User: The target is the Bacteroidota Co2+/Mg2+ efflux protein ApaG.

Target sequence: MQALTTHGIRIGVESDFRPGQSFPHRSQYLHVYTIHIKNYNEYPVQLISRHWDITEGDGSKKVVDGPGVVGEQPLIEPEGFHSYSSFCVLAFPLGRMSGYYTMIRLDTGEAFNVDIPAFNLVVPDLLN

Starting binder: HKKKSKMTSEEIVERLAELIDEMMEAVEELKKNPTEDQLIAIFILATQAEEIIEEADENGEEDEEFEEFKDKVKEIIDKIQ

Here is the predicted structure of the unmutated complex.
């Protein structure tokens, strides 16, 4: 698991390739990823938006920007956790994701960015 | 010829509307009960929608509702990704 801590918020990432829902002959490679968020601050925070940079195996790039995660803007109490899973579909058997969340600290209303650790999306069978 | 079926513009729009409704319902269910099975269900629906879109684009579909539904499918996928 890759992890980073920014402004007292720890982001951990796990990912896995899904061969049963991937179709290499159609350039379709499904990866599922899980994000783990821990708030180590003494104030509550709220996740407002996400930003992803996605790089395909050919070097092409895609950006995902949007409010919340899976349609929610979770409030995370001091020492609280939030976890969610989502998917990324690549056209190549290798890719990379990185990005950040924008959060606010609810006691002051101050906004800040929390780094998401970069992780590779790899088809394990092709590496054997 | 049997492996590739050409849909009319009306059939394309109707099928995409159905898939969009199913995807939106699956996203709401994922919020209530966040399981990997629900996430995979959304991906399966998205794949079906994208296959229809890809075939329609290859056939030069220009219907206005098709373009709107194509954008809606992308919006739903981007929301959960």
């Amino acid at each position: 698991m890759q992890a980073l801590t920014t402004h007292g918020i720890r982001i951990g990432v796990e990912s896995d390739f899904r061969p049963g829902q991937s179709f290499p002959h159609r350039s379709q490679y499904l990866h599922v990823y899980t994000i783990h968020i821990k708030n180590y601050n003494e104030y509550p925070v709220q996740l407002i938006s996400r930003h992803w940079d996605i790089t395909e195996g050919d070097g092409s790039k895609k950006v995902v920007d949007g409010p919340g995660v899976v349609g929610e803007q979770p409030l995370i109490e001091p020492e609280g956790f939030h976890s969610y899973s989502s998917f990324c579909v690549l056209a190549f058997p290798l890719g990379r994701m990185s990005g950040y969340y924008t959060m606010i600290r609810l006691d002051t209303g101050e906004a800040f960015n929390v780094d998401i650790p970069a992780f590779n999306l790899v088809v394990p069978d092709l590496l054997n | 010829h049997k492996k590739k079926s050409k849909m009319t513009s009306e059939e394309i729009v109707e099928r995409l509307a159905e898939l969009i409704d199913e995807m939106m319902e699956a996203v709401e269910e994922l919020k209530k009960n966040p399981t990997e099975d629900q996430l995979i269900a959304i991906f399966i629906l998205a794949t079906q929608a994208e296959e229809i879109i890809e075939e329609a684009d290859e056939n030069g579909e220009e219907d206005e509702e098709f373009e709107e539904f194509k954008d809606k499918v992308k919006e739903i996928i981007d929301k959960i990704q």

All structures and effects on binding here come from computation, not measurement.

What happens with binder mutations Asp21 to Glu and Leu39 to Ile?

Reply: Predicted affinity is higher, and this variant becomes the reference. The starting binder has no reliable placement, whereas Ile39 in helix 2 now rests against the target's Val32, Ser85, Ser86 and Phe87. Glu21 in helix 1 makes no lasting contact. Branched isoleucine may suit those strands, though neither mutation is tested alone.

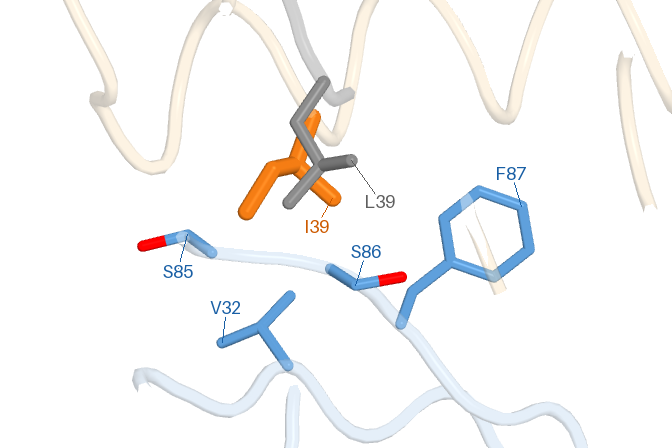
Leu39 to Ile beside target Val32, Ser85, Ser86 and Phe87, with the old side chain gray, the new orange and target residues blue. These views use one predicted model apiece and draw its polar contacts as dashes; some don't hold up in repeat predictions, and the text doesn't count them.

User: What about Glu54 to Asp with Gln81 to Ile?

Reply: The pair is expected to reduce affinity. The binder's terminal Gln81 has a backbone hydrogen bond to target Tyr33, while Glu54 has no steady partner. The variant lacks a dependable pose, leaving the cause unclear.

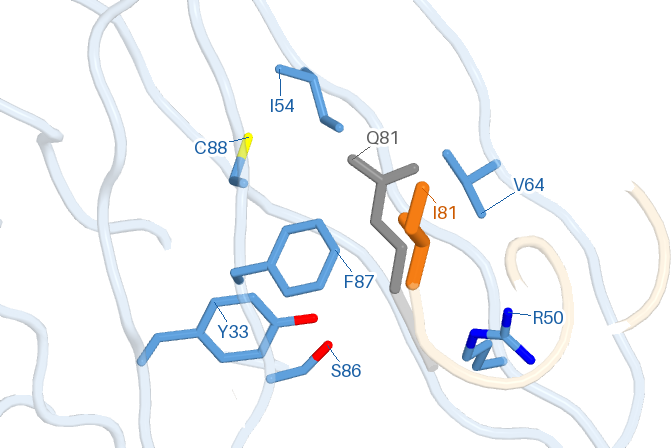
Gln81 to Ile near target Tyr33, Arg50 and Phe87.

User: And Glu36 to Asp with Phe43 to His?

Reply: This is predicted to be harmful. In helix 2, Glu36 forms a salt bridge with target Arg18, and Phe43 meets target Gln21, Leu30, Phe87 and Val89. Placement becomes uncertain, perhaps because the shorter aspartate reaches the arginine poorly.

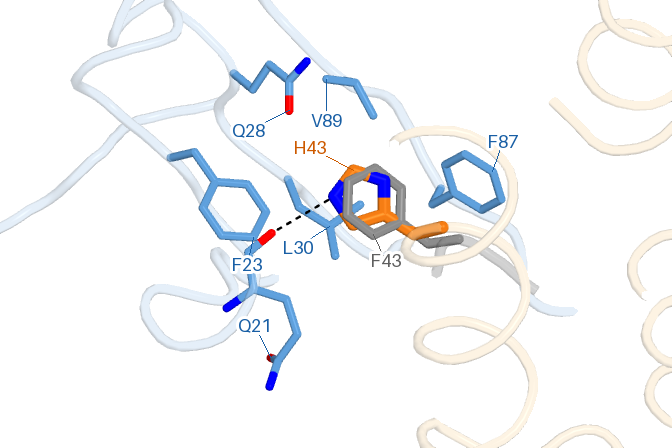
Phe43 to His among target Gln21, Leu30, Phe87 and Val89.

User: How do Ile80 to Leu and Gln81 to Asn fare?

Reply: Predicted affinity is lower. Ile80 in helix 3 touches target Phe87 and has a backbone hydrogen bond to target Ser86. Reshaping it and shortening its neighbor may unsettle this end, as no clear pose remains.

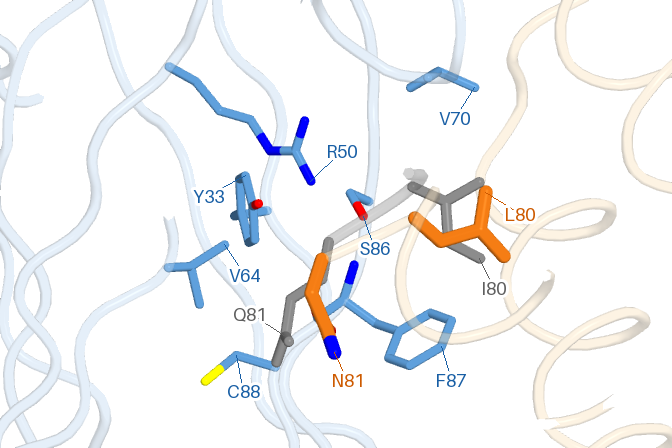
Ile80 to Leu and Gln81 to Asn near target Tyr33, Ser86 and Phe87.

User: What about Lys31 to Asn and Ile39 to Gly?

Reply: The variant is less likely to bind, by the model, and has no convincing placement. Binder Lys31 lies along the target's Val70–Glu72 loop in the reference. Glycine removes the side chain facing target Val32 and Phe87, and may also loosen helix 2.

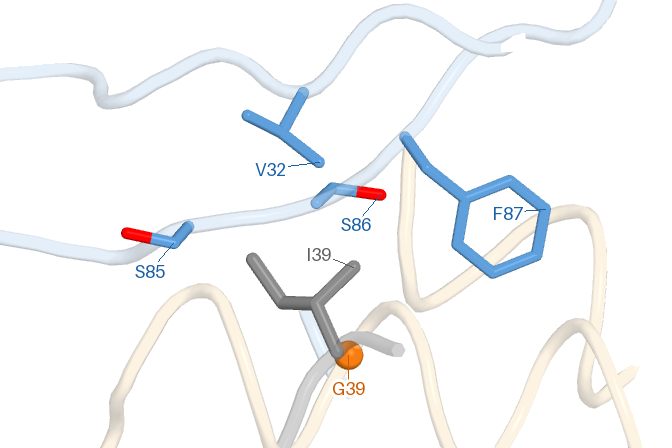
Ile39 to Gly, overlaid on the reference pose, beside target Val32 and Phe87.

User: And Phe43 to Leu with Gln81 to Met?

Reply: Predicted affinity is much lower, with no settled pose. The binder gives up its ring against target Leu30 and Val89, along with its terminal polar side chain; either loss could matter.

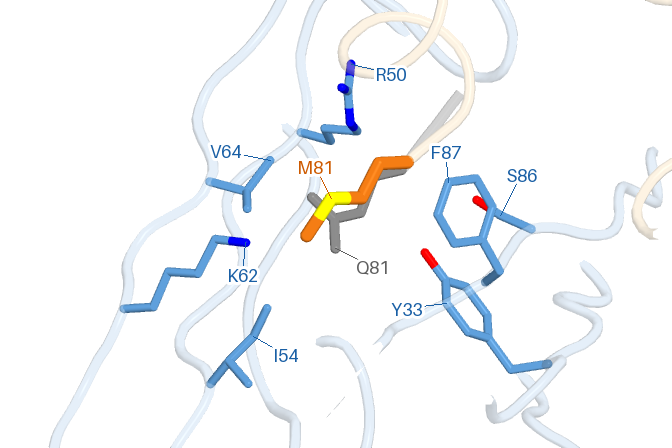
Gln81 to Met near target Tyr33, Arg50 and Lys62.

User: What do Ile42 to Trp and Phe43 to Gln do?

Reply: They are expected to reduce affinity sharply. Bulky tryptophan replaces a residue with no steady contact, and flexible, polar glutamine may cover target Leu30 and Val89 poorly. The variant cannot be placed reliably.

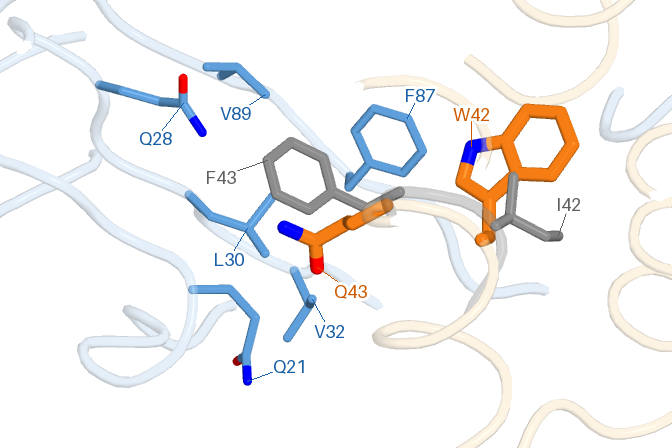
Ile42 to Trp and Phe43 to Gln, overlaid on the reference pose, near target Leu30, Phe87 and Val89.

User: How about Pro34 to Asn with Phe43 to His?

Reply: Predicted affinity is much higher, making this the new reference. In the binder's loop, Pro34 only grazes target Ser85; Asn34 hydrogen-bonds to that serine's backbone and touches target Tyr84. His43 leaves target Phe87, keeps Gln21, Leu30 and Val89, and adds a hydrogen bond to Gln21's backbone. These polar anchors may fix the pose, but histidine fares worse when paired with Asp36, so it cannot take sole credit.

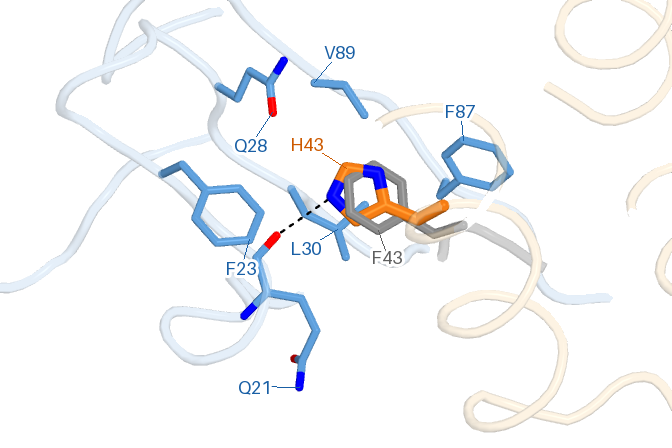
Phe43 to His beside target Gln21, Leu30 and Val89.

User: And Leu30 to Ile with Lys79 to Leu in the binder?

Reply: This is predicted to be very harmful. Ile30 still touches target Val70, but position 79 trades a backbone hydrogen bond to target Arg50 for contact with target Gly71. Binder Ile39 also loses target Val32, suggesting a shifted fit.

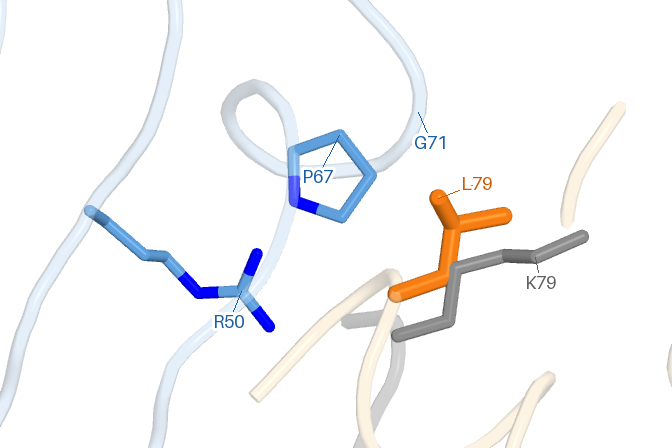
Lys79 to Leu near target Arg50, Pro67 and Gly71.

User: What about Ile39 to Met and Gln81 to Phe?

Reply: By the model, binding is far less likely, and the pose is unresolved. The reference's Gln81 hydrogen-bonds to target Lys62, which a phenylalanine side chain cannot do. Methionine may also fit the target strands less snugly than isoleucine.

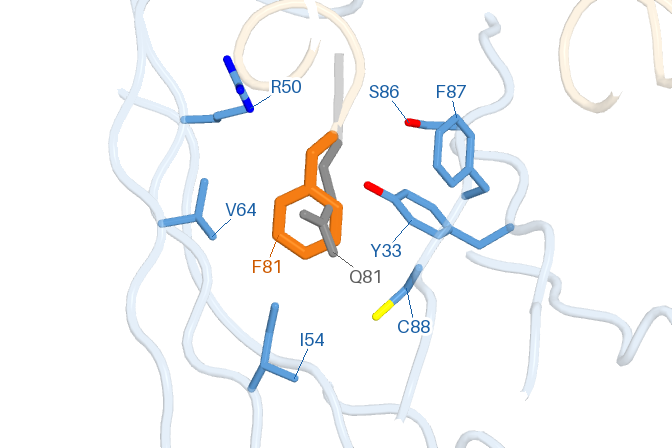
Gln81 to Phe near target Tyr33, Arg50 and Val64.

User: How do Lys79 to Met and Ile80 to Leu compare?

Reply: Predicted affinity falls steeply. Both positions keep their backbone hydrogen bonds and add contact with the target's Val70–Gly71 stretch. However, binder Glu54 loses the reference's salt bridge to target Arg26, and Ile39 leaves target Val32, so helix 2 may sit less well.

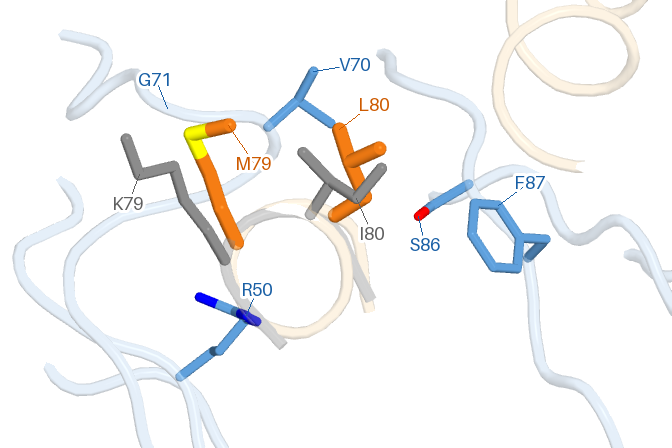
Lys79 to Met and Ile80 to Leu near target Arg50, Val70, Gly71 and Phe87.

User: And Asn34 to Thr with Ile39 to Ser?

Reply: They are expected to reduce affinity greatly, and no trustworthy pose emerges. Threonine may miss asparagine's hydrogen bond to target Ser85, while small, polar serine offers little to target Val32 and Phe87.

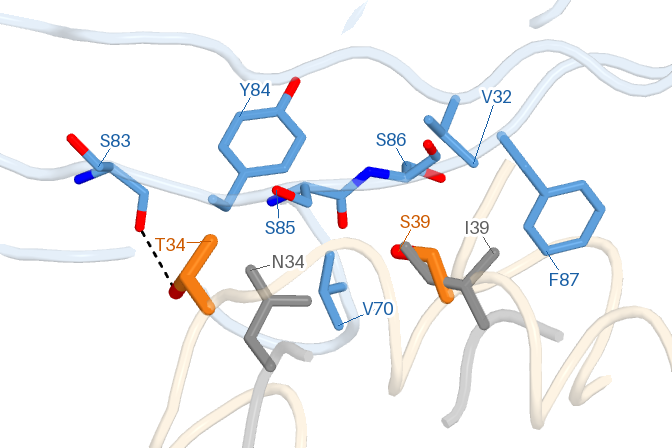
Asn34 to Thr and Ile39 to Ser near target Val32, Tyr84, Ser85 and Phe87.

User: What happens with Glu36 to Gln and Gln81 to Glu?

Reply: Predicted affinity is lower. Glu81 gains a salt bridge to target Lys62, but neutral Gln36 forfeits the one to target Arg18, and binder His43 loses its hold on target Gln21. The new charge pair apparently fails to compensate.

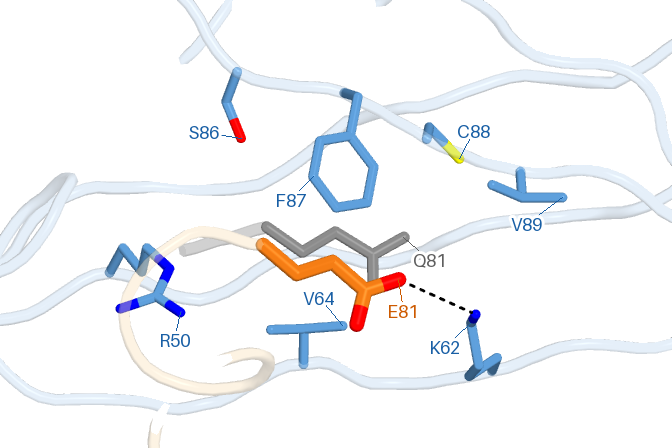
Gln81 to Glu beside target Arg50 and Lys62.

User: What about Lys31 to Asp with Glu54 to Asp?

Reply: The pair is predicted to be very harmful, leaving placement uncertain. Short aspartates may neither reproduce Lys31's contact with target Val70 and Gly71 nor reach target Arg26 as Glu54 does.

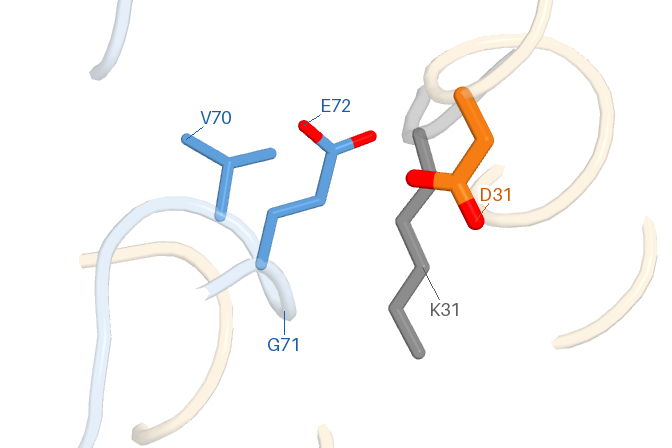
Lys31 to Asp beside target Val70, Gly71 and Glu72.

User: And His43 to Phe with Gln81 to Ile?

Reply: The model makes this variant less likely to bind. Phe43 touches the same residues but cannot hydrogen-bond to target Gln21. Ile81 exchanges the hydrogen bond to target Lys62 for contact with target Val64. Nonpolar contact seems a poor substitute.

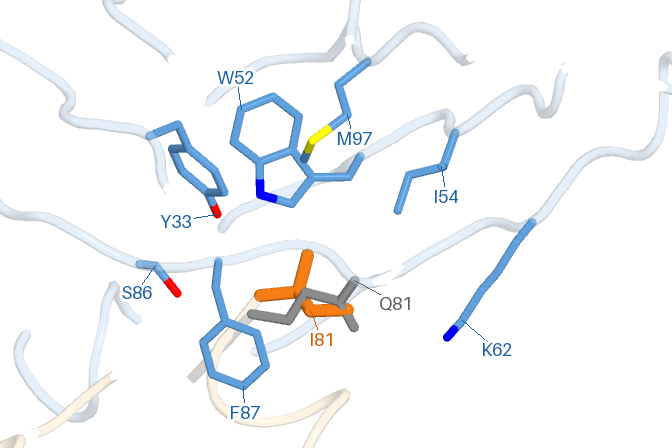
Gln81 to Ile near target Trp52, Ile54 and Lys62.

User: How about Ile77 to Val and Gln81 to Arg?

Reply: Predicted affinity is far lower. Smaller Val77 loses a faint contact with target Phe87. Arg81 reaches that ring but brings positive charge near target Lys62, probably causing repulsion. Binder Glu54 also loses its salt bridge.

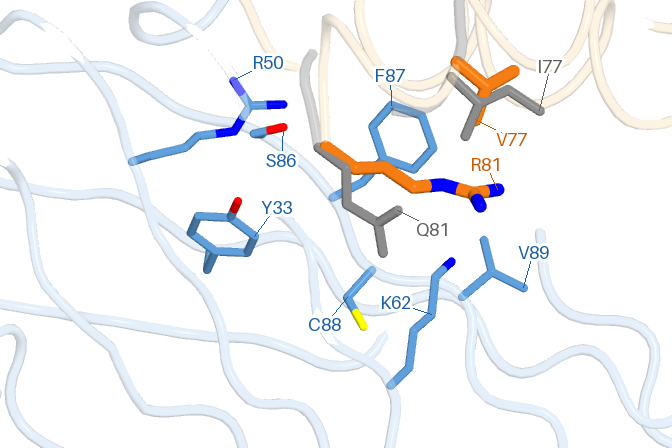
Ile77 to Val and Gln81 to Arg near target Arg50, Lys62 and Phe87.

User: What do Ile40 to Asn and His43 to Ile do?

Reply: A large drop in affinity is expected. Asn40 loses isoleucine's contact with target Gln21, and Ile43 cannot hydrogen-bond there; it also swaps target Val89 for Phe87. A looser grip on Gln21 may be responsible.

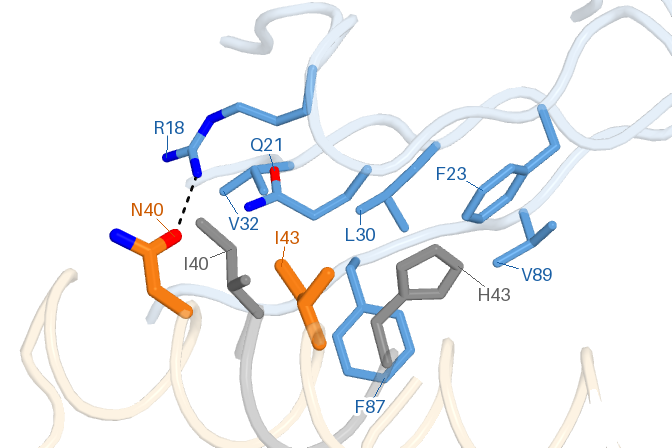
Ile40 to Asn and His43 to Ile near target Gln21, Leu30 and Phe87.

User: And Glu51 to Met with Ile80 to Val?

Reply: Together they are expected to enhance affinity greatly, and both are kept. Met51 stays against target Arg26 without glutamate's salt bridge, while Val80 retains the contacts with target Ser86 and Phe87. Binder Ile44 and Thr47 now meet target Phe23, suggesting that helix 2 seats better, though neither mutation's role is isolated.

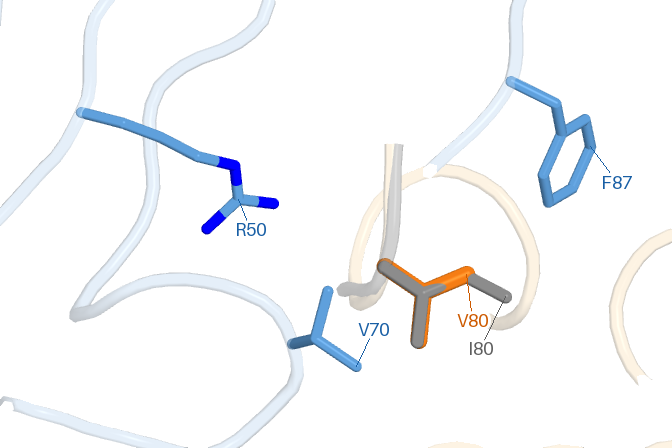
Ile80 to Val beside target Arg50, Val70 and Phe87.

User: Which design is best overall, and what does this target want?

Reply: That variant leads, with predicted affinity far above the starting binder's. It carries Glu21, Asn34, Ile39, His43, Met51 and Val80.

Its sequence: HKKKSKMTSEEIVERLAELIEEMMEAVEELKKNNTEDQIIAIHILATQAEMIIEEADENGEEDEEFEEFKDKVKEIIDKVQ

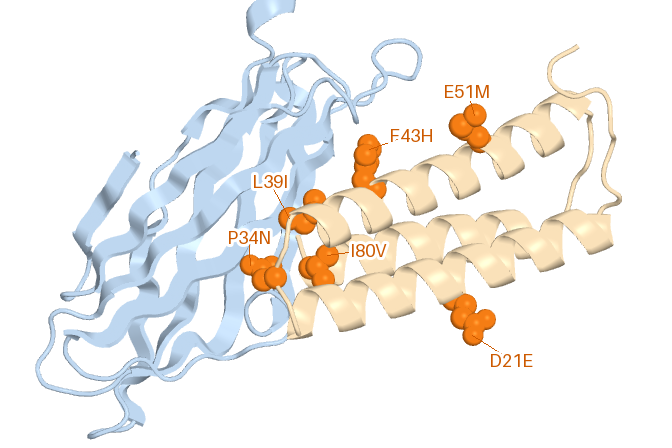
The final complex, with the target pale blue, the binder pale orange and mutated side chains as orange spheres.

The predictions favor compact, branched side chains at binder positions 39 and 80, isoleucine and valine respectively, against target Phe87. Around them, they favor Asn34 and His43 for hydrogen bonds to the backbones of target Ser85 and Gln21, and Gln81 for one to target Lys62. Binder Glu36 and Glu54 pair with target Arg18 and Arg26, while Ile44, Thr47 and Met51 cover the target's Phe23–Arg26 loop. Binder positions 31 and 79 fare best as lysines.

They disfavor tiny residues at 39, leucine at 80, shortened acids at 36 and 54, and nonpolar or positive side chains at 81. Because the mutations all come in pairs, each preference remains an inference.